Designing a minibinder against a Salmonella enterica regulatory protein

The target is a regulatory protein from Salmonella enterica, or possibly one domain of it.

Target sequence: MNLLQMDMNLLKVLYVLLETGSTGKTAQKLALSPSAVSHALMRLRDALHDPLFRREGNRQIPTPYAQALRDKLTPVFVSLNGGAVWR

Starting binder sequence: DDSDEEKRAERFFSIMLSELKEMKEEIKRGRGSEDTLSDRRILAKFRRVLAETFPDEYGESDEEARRRAERVLRLLRSVIDFIRDHLAANQ

All structures and binding outcomes here are computer predictions, and none has been measured.

1. What does R84→W, in helix 3 of the starting binder, do? Predicted binding is improved. The arginine only grazes target L3, whereas the tryptophan rests against it. The pose also shifts, and binder H86 gains a hydrogen bond to the backbone of target L48. A broad aromatic ring plausibly covers a leucine better than a charged side chain can, though the new pose may contribute too. This mutant becomes the current lead.

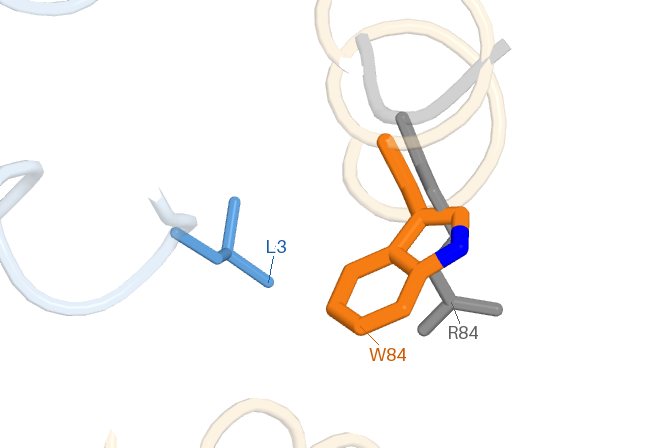
R84→W beside target L3, with the old side chain in gray, the new one in orange and the target in blue. In every panel, a dashed line is a polar contact in that particular model; the description keeps to bonds found in a majority of the models.

2. How does the current lead respond to A9→T in helix 1? The edit is predicted to be damaging. The alanine has no stable contact in this lead, and the threonine reaches target W86. Binder R71 also gains a hydrogen bond to target S79, but binder L76 loses its packing against target V76. That hydrophobic loss may outweigh the gains, and threonine's branched side chain is also less suited to a helix. Alanine stays.

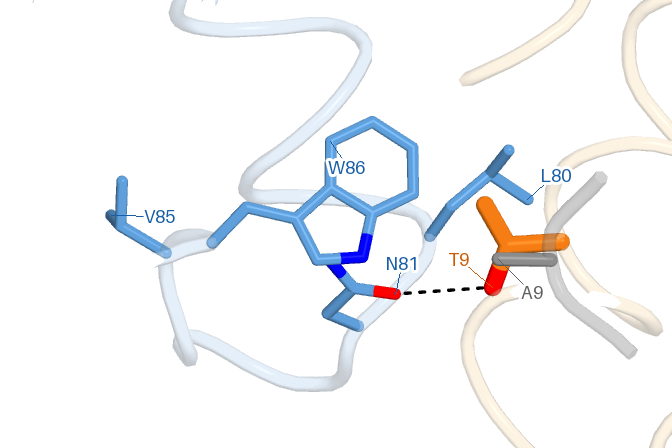
A9→T with target L80, N81, V85 and W86.

3. What follows from N90→H, near the binder's C-terminus? Predicted binding is essentially unchanged. The asparagine just brushes target H49, and the histidine makes no lasting contact. Giving up so marginal a contact appears to cost little, and the current lead keeps N90.

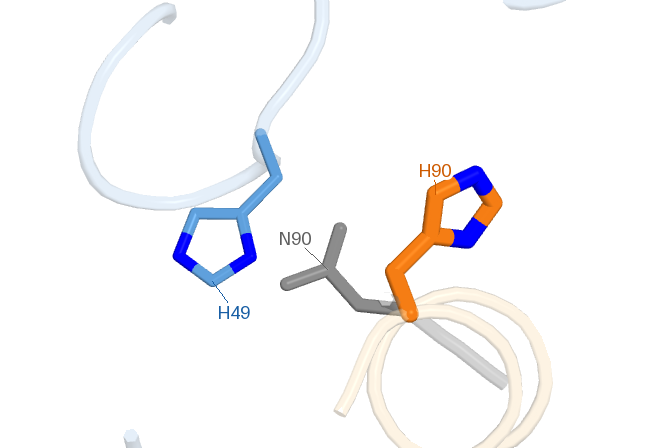
N90→H near target H49.

4. What is the effect of E10→W in helix 1? This mutant is expected to have reduced affinity. The glutamate forms a salt bridge with target K12. Tryptophan gives that up and lies against target M8, L11 and F77, while binder A9 and F54 gain contact with target L80, and binder F13 with target L73. The added hydrophobic contact apparently does not make up for removing the lysine's charged partner. E10 is retained.

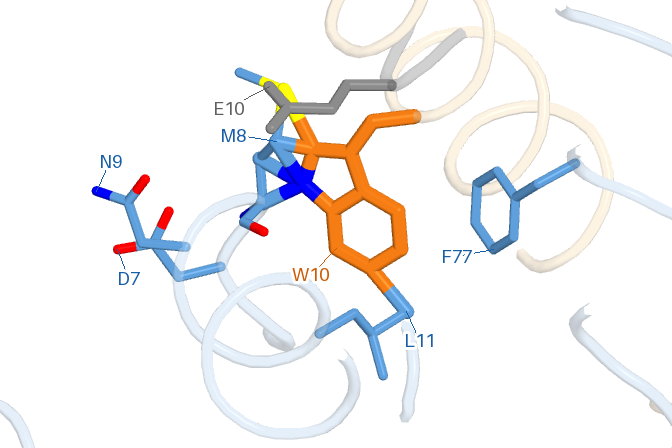
E10→W with target D7, M8, N9, L11 and F77, the old binder overlaid on the new pose.

5. How does F82→D in helix 3 fare? Predicted binding is sharply reduced. The phenylalanine nestles among target Y65, A68, L69 and K72, and the aspartate replaces all of this with a salt bridge to K72. Binder E10 picks up target W86, while binder L76 loses target V76. The likely lesson is that this largely nonpolar patch needs covering, which a short, charged side chain cannot do even when it finds a partner. The current lead keeps F82.

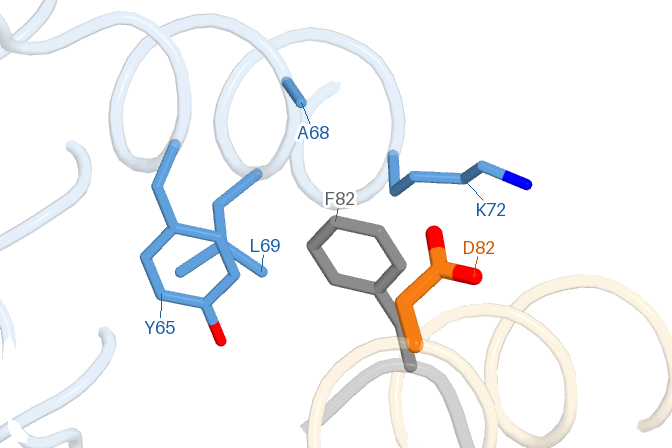
F82→D with target Y65, A68, L69 and K72.

6. What happens with S14→M in helix 1? It is predicted to be severely damaging. Serine and methionine both make only glancing contact with target M8, but the pose shifts in the mutant. The longer side chain may not fit the original arrangement, although the contacts alone do not explain so large an effect. Serine stays.

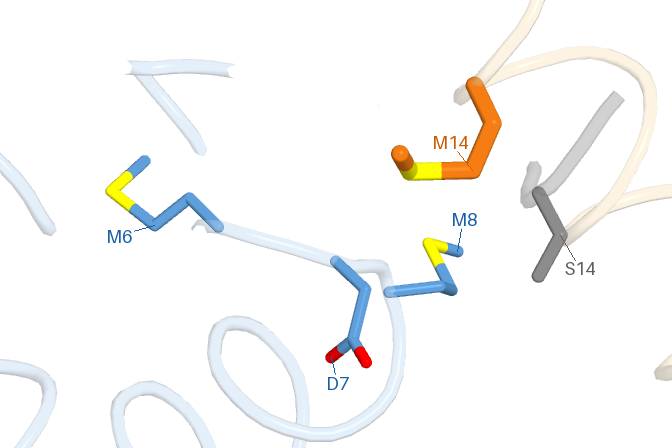
S14→M with target M6, D7 and M8.

7. What comes of R68→V in helix 3? The edit is expected to enhance affinity. The arginine scarcely reaches target S79, while the valine sits against target W86. A compact hydrocarbon side chain is a natural partner for the indole ring, and probably serves better than a long, flexible cation that engages little. The mutant, carrying R84→W and R68→V, is now the current lead.

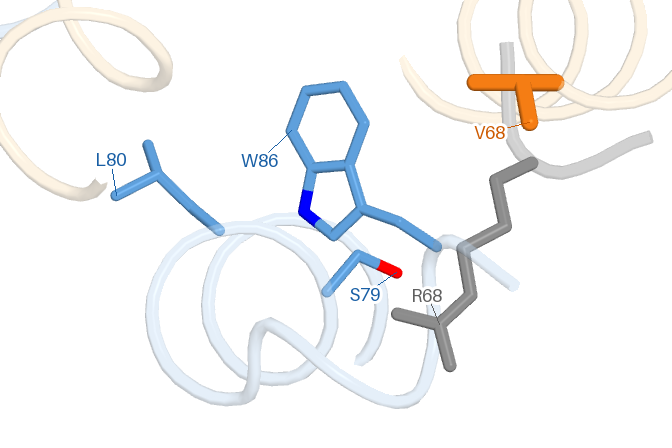
R68→V with target S79, L80 and W86.

8. How does K24→L in helix 1 compare with the current lead? Predicted binding is reduced. The lysine lies against target L3, and the leucine hardly reaches it. Lysine has a long hydrocarbon stem beneath its charge, so reach may matter more here than overall hydrophobicity. The edit is not carried forward.

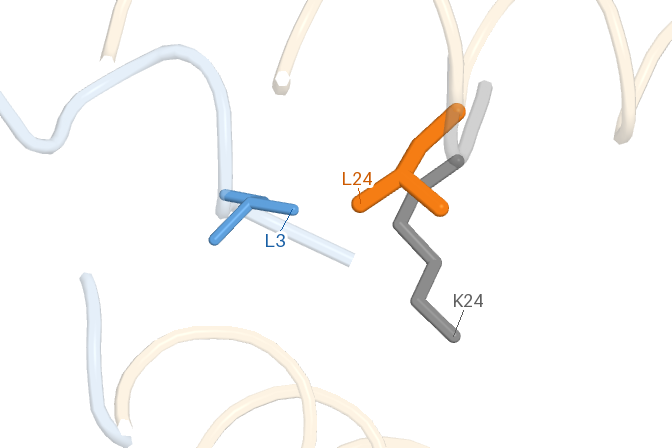
K24→L beside target L3.

9. What does A88→E, late in helix 3, do? It is predicted to be tolerated, with no clear gain. Neither residue makes a sustained contact with the target, so the added charge presumably faces solvent. The current lead is unchanged.

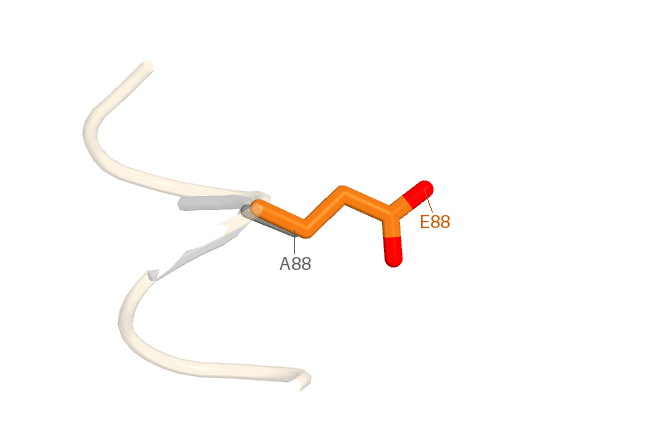
A88→E, with no target residue close enough to be drawn.

10. What is the result of R71→Y in helix 3? Predicted binding stays about the same. The arginine skims target V85, and the tyrosine settles against it more fully. Closer contact at this spot does not seem to be enough to change the outcome, and R71 is kept.

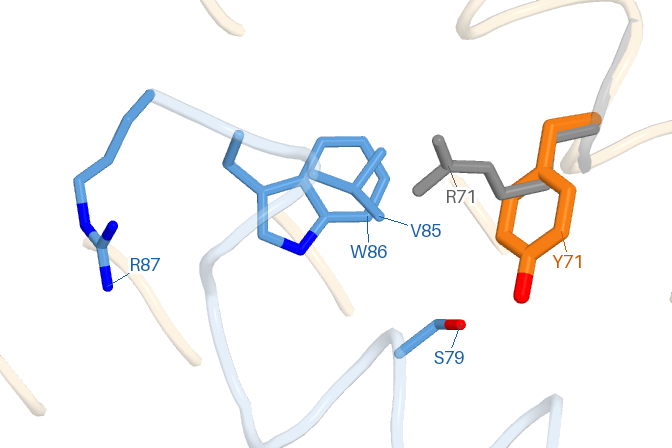
R71→Y with target S79, V85, W86 and R87.

11. What about E10→L in helix 1? This edit is expected to reduce affinity greatly. The glutamate pairs with target K12 and rests on target L80. Leucine contacts target K12, F77 and W86 but cannot form the salt bridge, and the pose shifts. Binder E6 gains a salt bridge to target K29 and contact with target W86, binder F12 moves from target W86 to L80, and binder F13 loses target M8 and L80. Both hydrophobic replacements of E10 lower predicted binding, which suggests that its pairing with K12 helps to position helix 1. The glutamate stays.

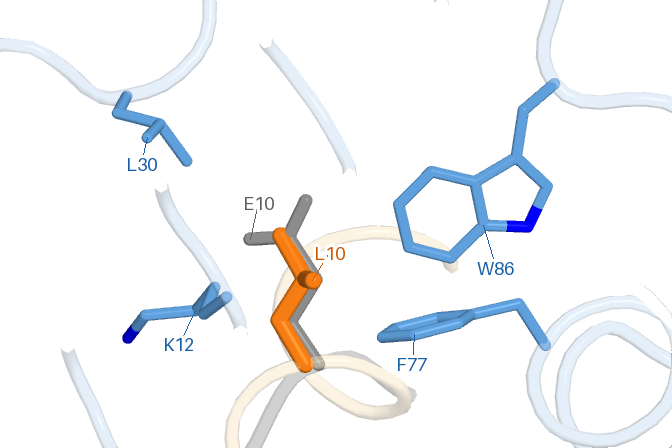
E10→L with target K12, L30, F77 and W86, the old binder overlaid on the new pose.

12. How does the binder take V79→W in helix 3? Predicted binding is drastically reduced. The valine fits against target K72 and L73, but the tryptophan mutant cannot be placed on the target with confidence, so its contacts are unknown. A reasonable inference is that the site has too little room for an indole ring. The current lead retains V79.

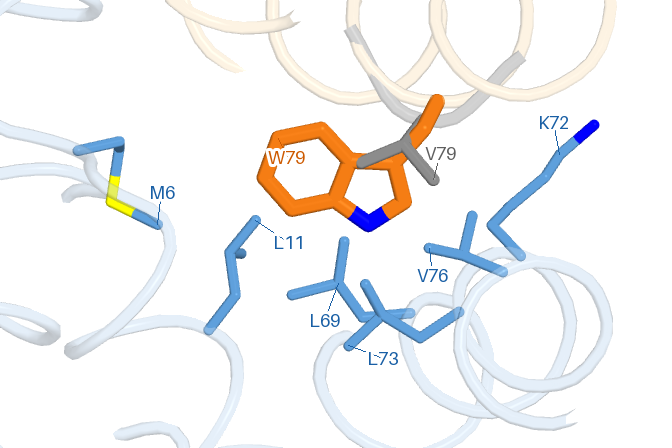
V79→W with target M6, L11, L69, K72, L73 and V76.

13. What does I83→S in helix 3 bring? The edit is predicted to be damaging. Isoleucine fills the space between target L3, L48 and L69, while serine makes only faint contact with these and with target M6 and Y65. Binder R71 gains packing on target V85, and binder Q91 loses target M1. A small polar residue probably leaves this leucine cluster underfilled, and I83 remains.

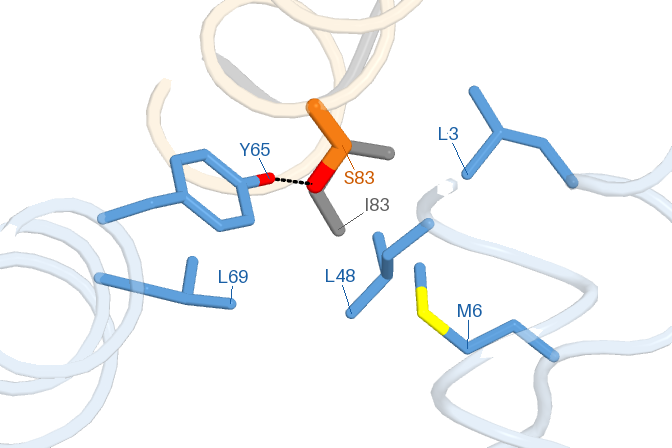
I83→S with target L3, M6, L48, Y65 and L69.

14. What is the outcome of E5→R, early in helix 1? It is predicted to be advantageous. The glutamate's salt bridge with target R87 disappears, and the arginine only brushes target W86. Elsewhere, binder E6 gains contact with target L80, binder F13 gains target S79, and binder R71 forms a hydrogen bond to the backbone of target A84, while binder L50 loses target W86. The arginine's own contact does not explain the result, so the benefit may come from these neighboring adjustments. The edit joins R84→W and R68→V in the current lead.

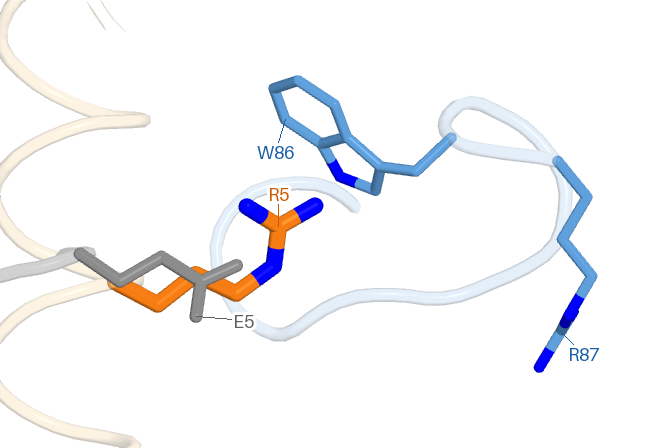
E5→R with target W86 and R87.

15. What does the adjacent edit E6→R do? Predicted binding is effectively unchanged. The glutamate lies against target L80, whereas the arginine hydrogen-bonds to target N81. Binder F12 loses target W86, and binder E25 loses target L4. The new bond and the lost packing may roughly cancel, and the current lead keeps E6.

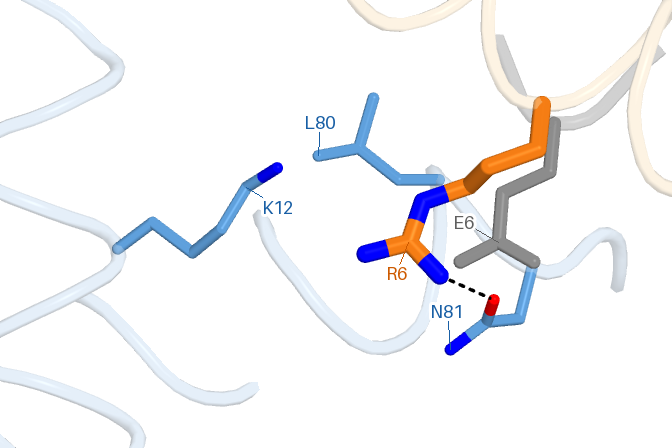
E6→R with target K12, L80 and N81.

16. How does H86→R in helix 3 turn out? It is predicted to be tolerated, leaving binding much as before. Histidine hydrogen-bonds to the backbone of target L48 and leans on target Y65. Arginine keeps the Y65 contact, bonds to the backbone of target H49 instead, and packs against target D50 while forming a salt bridge with it. Both residues seem able to do a similar job, and an exposed salt bridge may add little. H86 is kept.

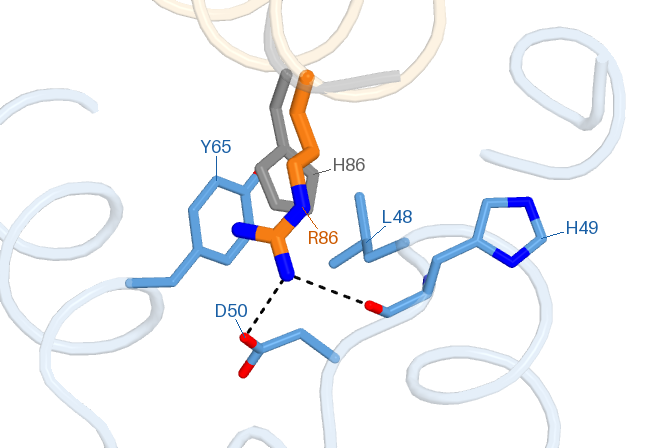
H86→R with target L48, H49, D50 and Y65.

The best design overall carries E5→R, R68→V and R84→W. Its predicted binding is greatly improved over the start, and its interface is modelled with confidence.

Final binder sequence: DDSDREKRAERFFSIMLSELKEMKEEIKRGRGSEDTLSDRRILAKFRRVLAETFPDEYGESDEEARRVAERVLRLLRSVIDFIWDHLAANQ

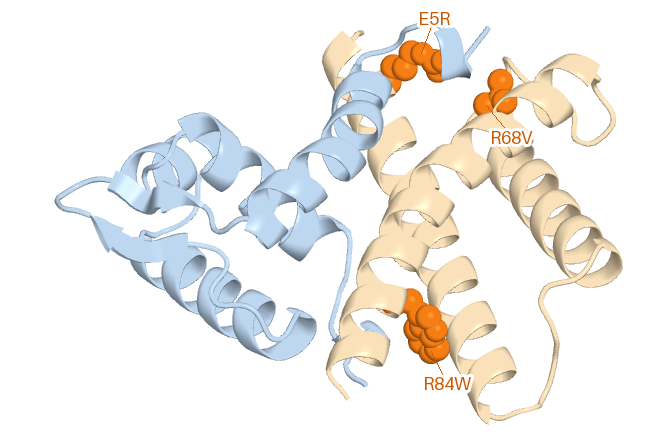
The final complex, with the target in pale blue, the binder in pale orange and the side chains that differ from the start as orange spheres.

What does this target want from a binder? The predictions favor a well-fitted hydrophobic face on helix 3. This means an aromatic ring at binder position 82 for target Y65, A68, L69 and K72, a substantial aliphatic side chain at 83 for target L3, L48 and L69, and a compact one at 79 for target K72 and L73. Tryptophan at binder position 84 and valine at 68 extend this face to target L3 and W86.

On helix 1, the predictions favor glutamate at 10 to pair with target K12, small residues at 9 and 14, the reach of lysine at 24, and arginine over glutamate at 5. Binder F13 and K21 also have broad contacts in the final model, the first around target L80 and the second along the target's N-terminus, but neither is tested by an edit. Binder positions 6, 71, 86, 88 and 90 accept the substitutions tried without a predicted gain.

The edits to avoid, by these predictions, are those that put small polar or charged residues at binder positions 82 and 83, add bulk at 9, 14 or 79, shorten the reach of 24, or make 10 hydrophobic. A new salt bridge or extra packing has to be weighed against whatever it displaces.